The target is an ASCH domain-containing protein from a Candidatus Bathyarchaeota archaeon.

Target sequence: MPLFMVKKEAFDSCRFGKRDVDLRAVKPQWKNSKVGDIATIQCGRNLLRKRITKVHRGSLARIFKDVNYKRIFPEASTVFEAVRATRELYPDADEFMAFELEDII

Starting minibinder: GSSASESEEENRAIEDYEALMTELKKSDLSDAEKRRRLEELLKELQKAESAEDVERLLRRIRRVLSQ

Backbone model:
């Protein structure tokens, strides 16, 4: 079950439903995560649990072709802001995964 | 929503942006004037809000890299 550590703003966006896709560079801790898995979104001691409903994998261009960037970065005004924000977090990664999430009743 | 044509332009601009950033990491930037010009263009690229602006700035950056 993947653990997605996020900053407060991203956590609040997830909590209020504005952010429902999590974007990560491919790494061992989530590369085998699949549809139906329960993901934990964490900020400090605060947790949200979500169900993975879809997994996208590819280059950053491919991810943003398939997924609306506002679902990952609701504060971004353009997809280019989202690309730059992603590269600030992952300057050297070649491959990314995007996890679509829904609330667990 | 963007139209399909706008989305294709944006996607291509993302691809071109990513390719250029990779090229920059490998570039010889020992020339101080080249570095200064690139830094100015990269600041403009940070502000770009359209595929057209991104592509225009990328072309200018490639020109500097080729000098």
């Amino acid at each position: 079950m993947p653990l997605f550590m996020v900053k407060k703003e991203a956590f609040d966006s997830c909590r209020f439903g504005k952010r429902d896709v999590d974007l990560r560079a491919v790494k061992p801790q989530w590369k085998n995560s699949k549809v139906g898995d329960i993901a934990t979104i964490q900020c400090g001691r605060n947790l949200l649990r979500k169900r993975i409903t879809k997994v996208h994998r590819g280059s950053l261009a491919r991810i943003f072709k398939d997924v609306n960037y506002k679902r990952i970065f609701p504060e971004a005004s353009t997809v280019f802001e989202a690309v730059r924000a992603t590269r600030e977090l992952y300057p050297d990664a070649d491959e990314f995964m995007a996890f679509e999430l829904e609330d667990i009743i | 929503g963007s139209s399909a044509s706008e989305s294709e332009e944006e996607n291509r601009a993302i691809e071109d942006y990513e390719a250029l950033m990779t090229e920059l990491k490998k570039s010889d930037l020992s020339d101080a004037e080249k570095r200064r010009r690139l830094e100015e263009l990269l600041k403009e690229l940070q502000k770009a809000e359209s595929a057209e602006d991104v592509e225009r700035l990328l072309r200018r950056i490639r020109r500097v890299l080729s000098q």

Every structure and outcome here comes from computational prediction, and none from a laboratory assay.

The first mutant of the starting design, our reference, is E15L/E18H/L45A/E49G. Binder Glu15 rests on target Ala61, Glu18 forms a salt bridge with target Arg87, the Leu45 backbone hydrogen-bonds to target Arg84, and Glu49 lies against target Thr78. The mutant's predicted affinity is far lower than that of the reference. No reliable bound arrangement emerges. Losing the salt bridge may contribute, but the changes cannot be judged separately.

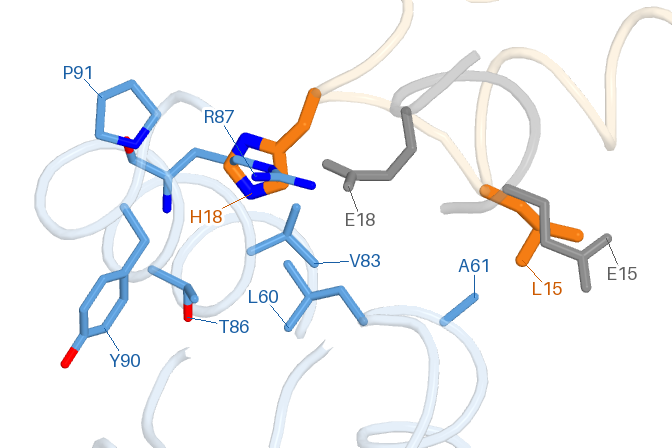
E18H and E15L overlaid on the reference pose near target Leu60, Ala61 and Arg87, with old side chains gray, new ones orange and target residues blue. Only one of the repeated predictions is pictured each time, with dashes for its possible hydrogen bonds; a bond that most other predictions lack is treated as absent in the text.

V54S alters the binder's third helix, where Val54 packs against target Phe80. Against the reference, it likely loses on binding by a wide margin. The model cannot place it with confidence, plausibly because a small, polar serine is a poor partner for an aromatic ring.

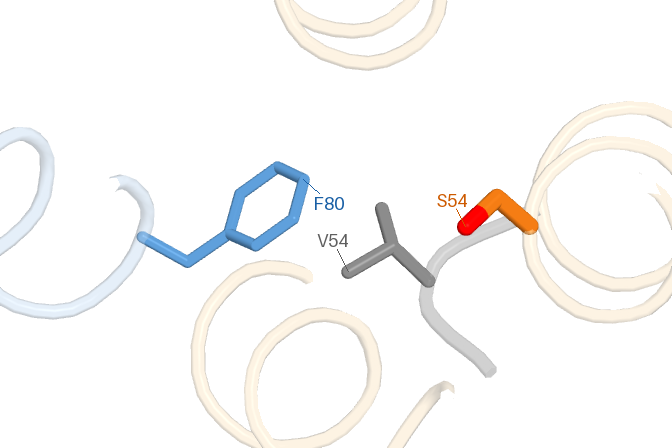
V54S beside target Phe80.

E10K/A13D/E15T/Y17I alters the first helix. Binder Glu10 lies on target Val79 and Phe80, Ala13 on Phe80, Glu15 on Ala61, and Tyr17 on Val83. Predicted binding trails far behind that of the reference, and the pose is uncertain. Aspartate would bring a charge up to the target's Phe80 ring, although any of the changes could be responsible.

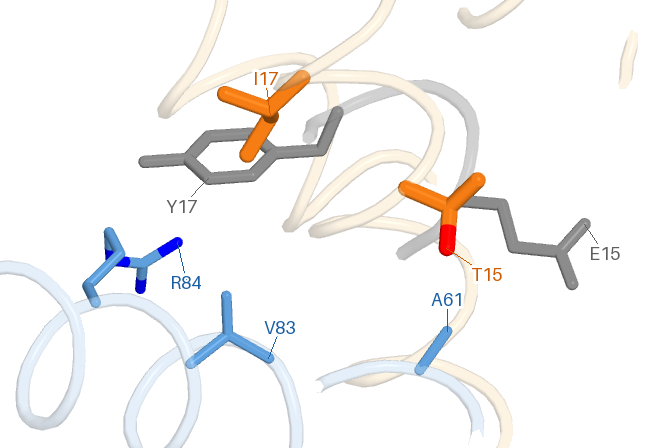
Y17I and E15T overlaid on the reference pose, with target Ala61, Val83 and Arg84.

K25R exchanges one basic side chain for another. Binder Lys25 hydrogen-bonds to the backbone of target Pro91 and forms a salt bridge with target Asp92. The computed verdict is that the change destabilizes binding. Arginine keeps both interactions and packs on Asp92, but it also approaches target Arg87. Repulsion between the two positive groups may explain the loss in this setting.

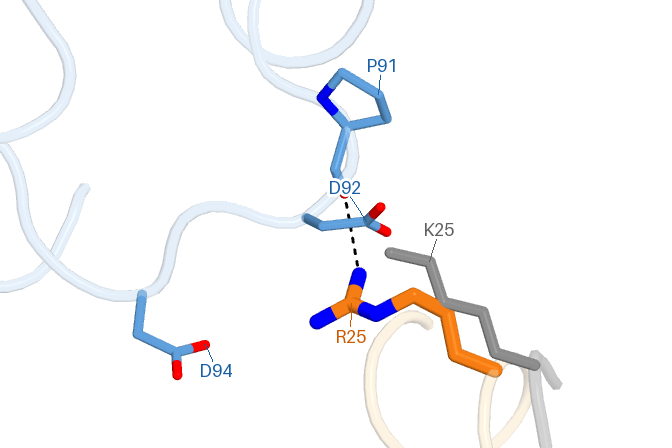
K25R with target Pro91, Asp92 and Asp94.

Y17R replaces the binder tyrosine that lies on target Val83. Predicted affinity is greatly reduced, and no dependable complex is found. The change probably removes useful aromatic packing while adding positive charge near target Arg84.

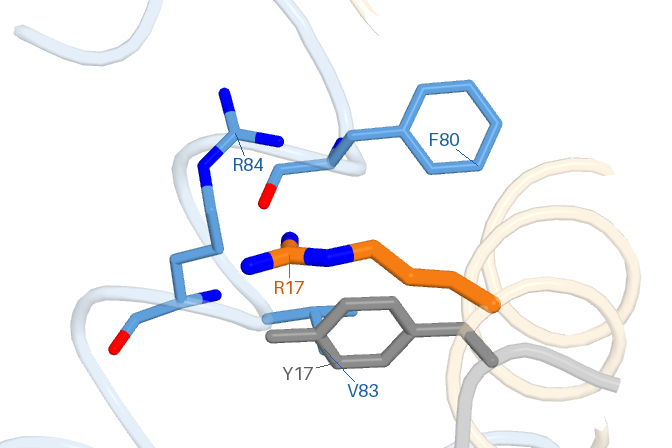
Y17R overlaid on the reference pose, with target Phe80, Val83 and Arg84.

I14Y concerns binder Ile14, which nestles among target Ala61, Val79, Phe80 and Val83. The mutant's modelled affinity is much lower than that of the reference. Its placement is unresolved. A hydrophobic hollow that accommodates a compact, branched side chain may have no room for a long, rigid ring.

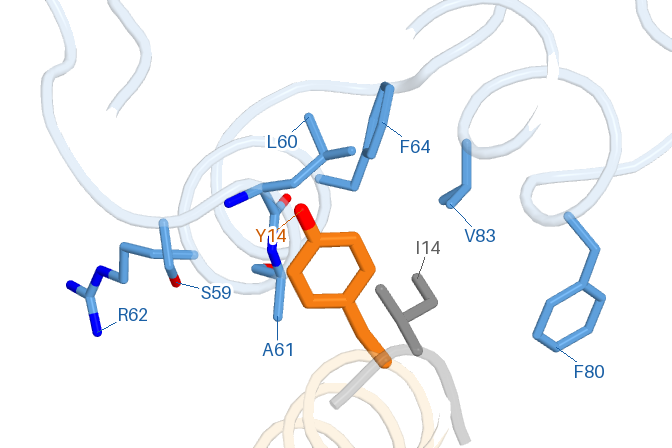
I14Y overlaid on the reference pose among target residues including Ala61, Phe64, Phe80 and Val83.

V54A shortens the binder valine that meets target Phe80. Against the reference, it is predicted to lose heavily on binding. Alanine still touches the ring, but binder Glu10 no longer does. The backbone hydrogen bonds from binder Leu45 and Gln46 to target Arg84 disappear, and Gln46 bonds to target Thr78 instead. Together with V54S, this suggests that valine's nonpolar bulk helps seat the binder.

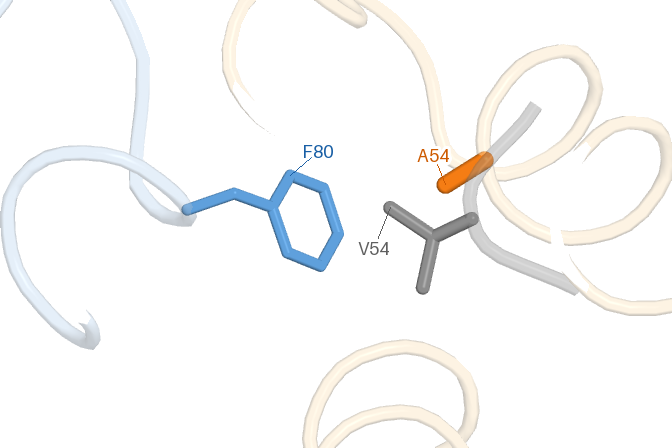
V54A beside target Phe80.

E18K reverses the charge of binder Glu18, the salt-bridge partner of target Arg87. Computed binding falls far short of that of the reference, with no trustworthy pose. The likely cause is that an attraction has become a repulsion.

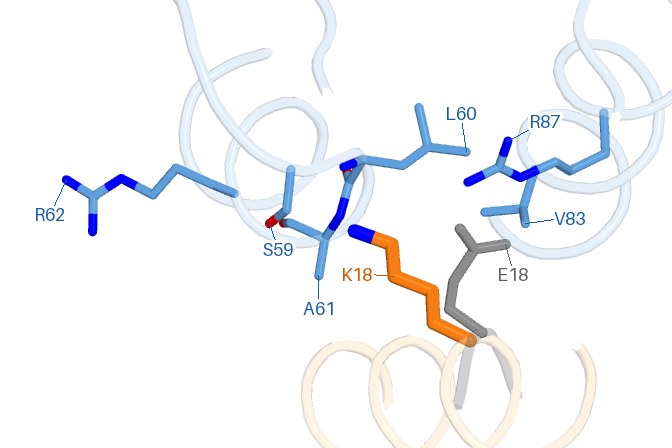
E18K overlaid on the reference pose near target Leu60, Arg62 and Arg87.

A13T enlarges binder Ala13, which sits against target Phe80. The predicted verdict is strongly destabilizing for binding. Threonine maintains that contact, while binder Glu10 leaves target Val79 and binder Glu49 moves away from target Glu81. These shifts hardly account for so large a loss, though a branched, partly polar side chain may fit badly against the ring.

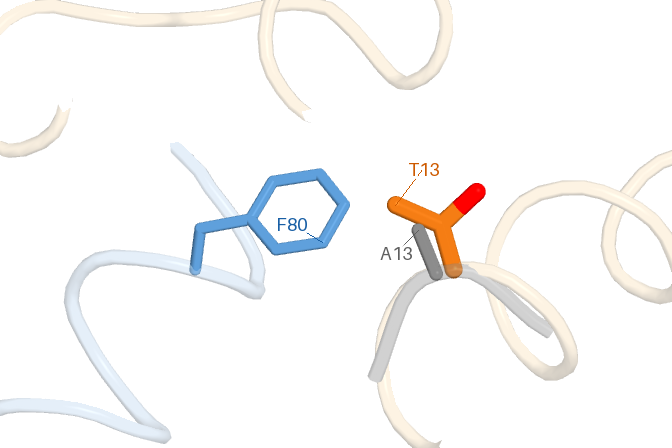
A13T beside target Phe80.

E49S alters a binder loop, where Glu49 packs on target Thr78 and lies close to the similarly charged target Glu81. Predicted affinity improves. Serine only grazes target Thr78 and Phe80, so the gain probably comes from relieving repulsion. This mutant becomes the reference.

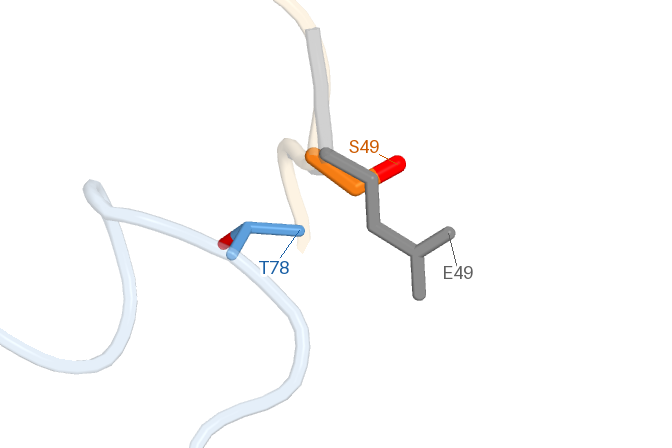
E49S beside target Thr78.

In I14T/Y17N/K25R/Q46Y, binder Ile14 starts in its hydrophobic hollow, Tyr17 on target Val83, Lys25 bonded to target Pro91 and Asp92, and Gln46 with its backbone bonded to target Arg84. The mutant's computed affinity is far below that of the new reference, and its binding mode is unclear. Smaller, more polar residues at 14 and 17 would weaken hydrophobic packing, but their effects are not isolated.

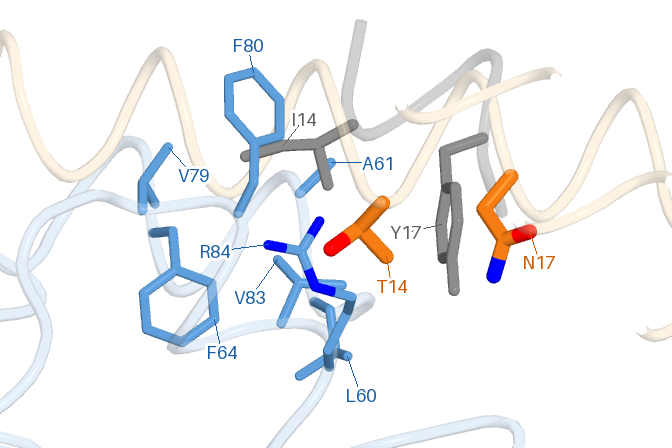
I14T and Y17N overlaid on the reference pose, with target Ala61, Val79, Phe80 and Val83 among the residues drawn.

E10K/I14L/L45F/S50H also touches the surroundings of target Phe80. Binder Glu10 and Ile14 pack on that ring and its neighbors, Ser50 skims it, and the Leu45 backbone bonds to target Arg84. Against the reference, the mutant likely loses badly on binding. It finds no convincing placement. Leucine preserves the hydrophobicity of position 14, so shape may matter there, or the accompanying changes may cause the loss.

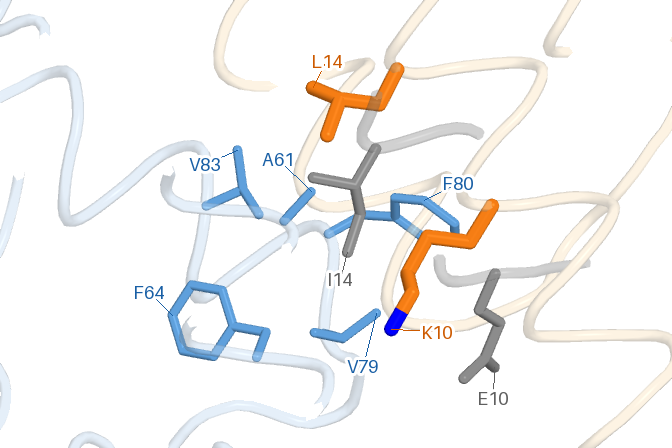
I14L and E10K overlaid on the reference pose, with target Ala61, Phe64, Val79, Phe80 and Val83.

Next comes N11I/E18P/Q46S/S49K. Binder Asn11 hydrogen-bonds to the target Ala61 backbone and rests on Lys65, while binder Glu18 touches target Leu60 and pairs with Arg87. Binder Gln46 bonds through its backbone to target Arg84, and Ser49 makes only glancing contact. Predicted binding lags far behind that of the reference, without a settled pose. Isoleucine cannot supply a side-chain hydrogen bond, and proline both removes a charge and tends to disrupt helices. Either could contribute.

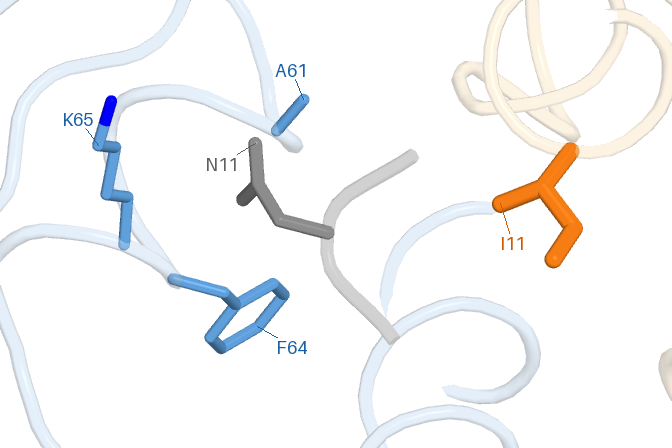
N11I overlaid on the reference pose, with target Ala61, Phe64 and Lys65.

K25P/Q46F/A48E/S50N replaces binder Lys25, the partner of target Pro91 and Asp92; Gln46 and Ala48, whose backbones bond to target Arg84; and Ser50, which brushes target Phe80. The modelled verdict is severely destabilizing for binding. No reliable complex is available to inspect. Another proline in the first helix is a reasonable suspect, though not a proven one.

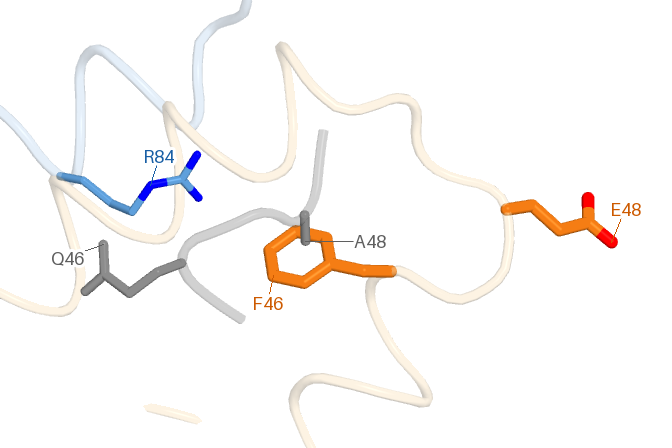
Q46F and A48E overlaid on the reference pose beside target Arg84.

S5T/M21F/Q46N/S49Q includes two binder residues, Ser5 and Met21, with no persistent target contact. Binder Gln46 bonds through its backbone to target Arg84, and Ser49 lightly touches target Thr78 and Phe80. Predicted affinity is improved. Phe21 now packs on target Arg87 and Pro91, and Asn46 on Arg84, while Thr5 stays clear and Gln49 remains marginal.

The neighbors adjust as well. Binder Leu45 settles against target Phe80, Val83 and Arg84, although it and Ala48 lose their backbone bonds to Arg84, and binder Lys25 loses its bond to target Pro91. Broader packing may outweigh the lost hydrogen bonds, but no single change can take the credit. All four are carried into the new reference.

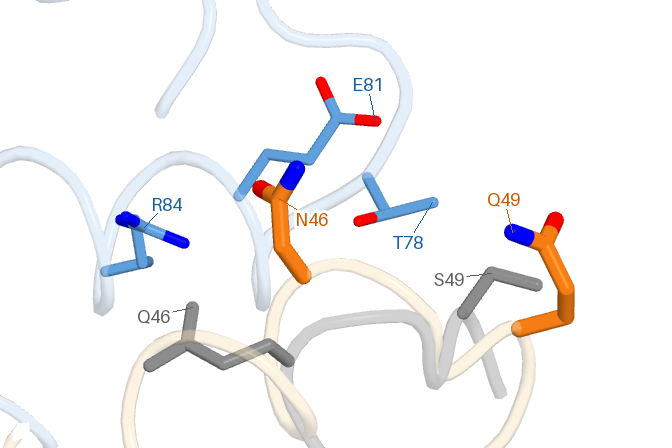
Q46N and S49Q with target Thr78, Glu81 and Arg84.

L42A trims binder Leu42, which lies against target Arg84 and Arg87. The mutant's predicted affinity is about the same as that of the reference. Alanine scarcely reaches Arg84, and binder Glu18 loses its salt bridge to Arg87. However, binder Asn11, Ile14 and Tyr17 gain packing on target Ala61, Leu60 and Arg87, respectively, which may compensate. The reference keeps Leu42.

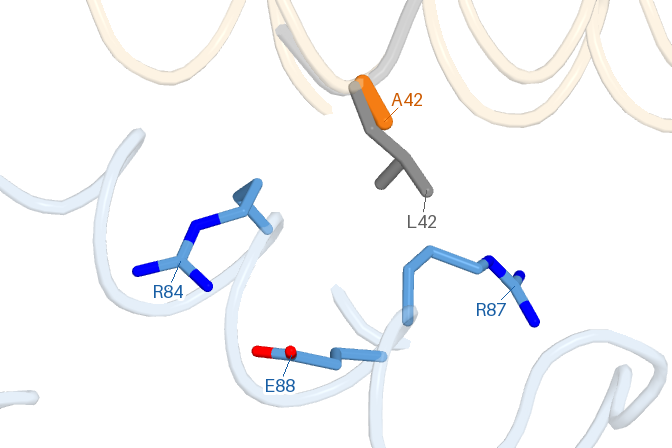
L42A with target Arg84, Arg87 and Glu88.

K25R is now tested in the current reference, where binder Lys25 only brushes target Pro91 and Asp92. This time it likely wins on binding. Arg25 packs on target Asp92, hydrogen-bonds to its backbone and forms a salt bridge with target Asp94, without the earlier approach to Arg87. Perhaps binder Phe21, now lying on Arg87 and Pro91, steers it toward the acidic residues. Here it also replaces a lysine that was doing little. The mutant becomes the reference.

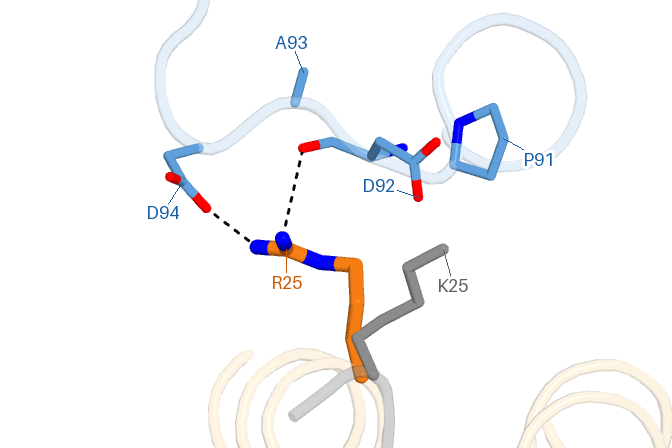
K25R with target Pro91, Asp92, Ala93 and Asp94.

E15N shortens and neutralizes binder Glu15, which rests on target Ala61. Predicted binding resembles that of the reference. Asparagine makes the same contact, suggesting that the charge is dispensable here. Glu15 is retained.

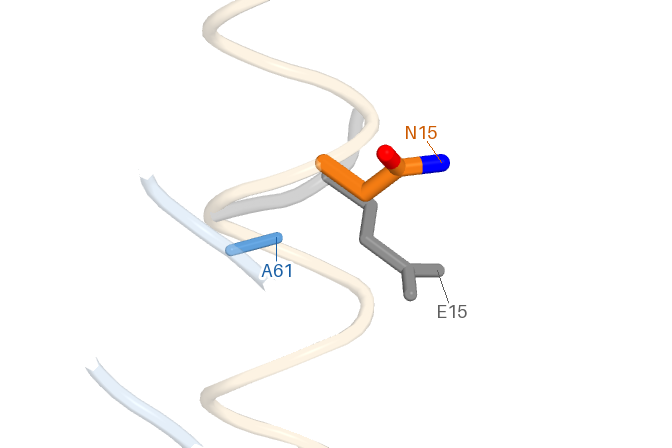
E15N beside target Ala61.

The best design is therefore S5T/M21F/K25R/Q46N/E49Q relative to the start. It is predicted to bind far better than the starting design, and its interface is modelled with confidence.

Final sequence: GSSATESEEENRAIEDYEALFTELRKSDLSDAEKRRRLEELLKELNKAQSAEDVERLLRRIRRVLSQ

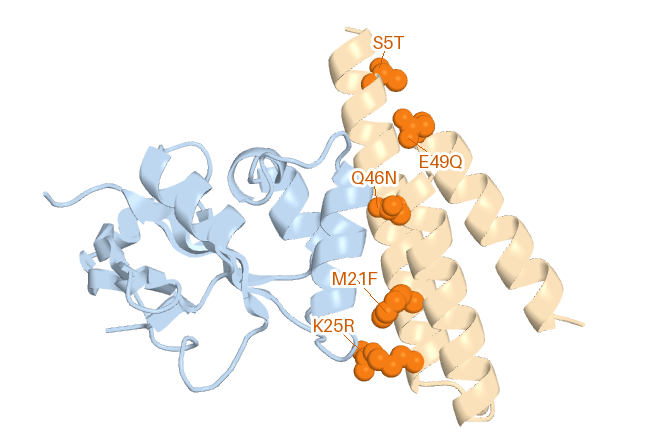
The whole final complex, with the target pale blue, the binder pale orange and side chains that differ from the start as orange spheres.

For this target, the predictions favor closely fitted coverage of the hydrophobic patch formed by Ala61, Val79, Phe80 and Val83. The binder supplies a compact, branched Ile14, an aromatic Tyr17 and a nonpolar Val54, supported by Glu10 and Leu45, with a small alanine at 13. Enlarging 13 or 14, shrinking 54 and making 17 positive are all strongly disfavored.

Around the patch, the predictions favor matching the target's charges. Binder position 18 is best left acidic opposite target Arg87, where lysine does far more harm than the loss of the salt bridge in L42A. Position 49 does better neutral than acidic beside target Glu81. Arginine at 25 helps where it reaches target Asp92 and Asp94 and stays clear of Arg87.

The favored design also keeps binder Asn11 bonded to the target Ala61 backbone, lays Phe21 over target Arg87 and Pro91, and hydrogen-bonds Asn46 to target Arg84, although none of these is tested alone. Binder positions 15 and 42 tolerate asparagine and alanine, respectively. Proline in the first helix appears only in mutants with much poorer predicted binding and is prudent to avoid.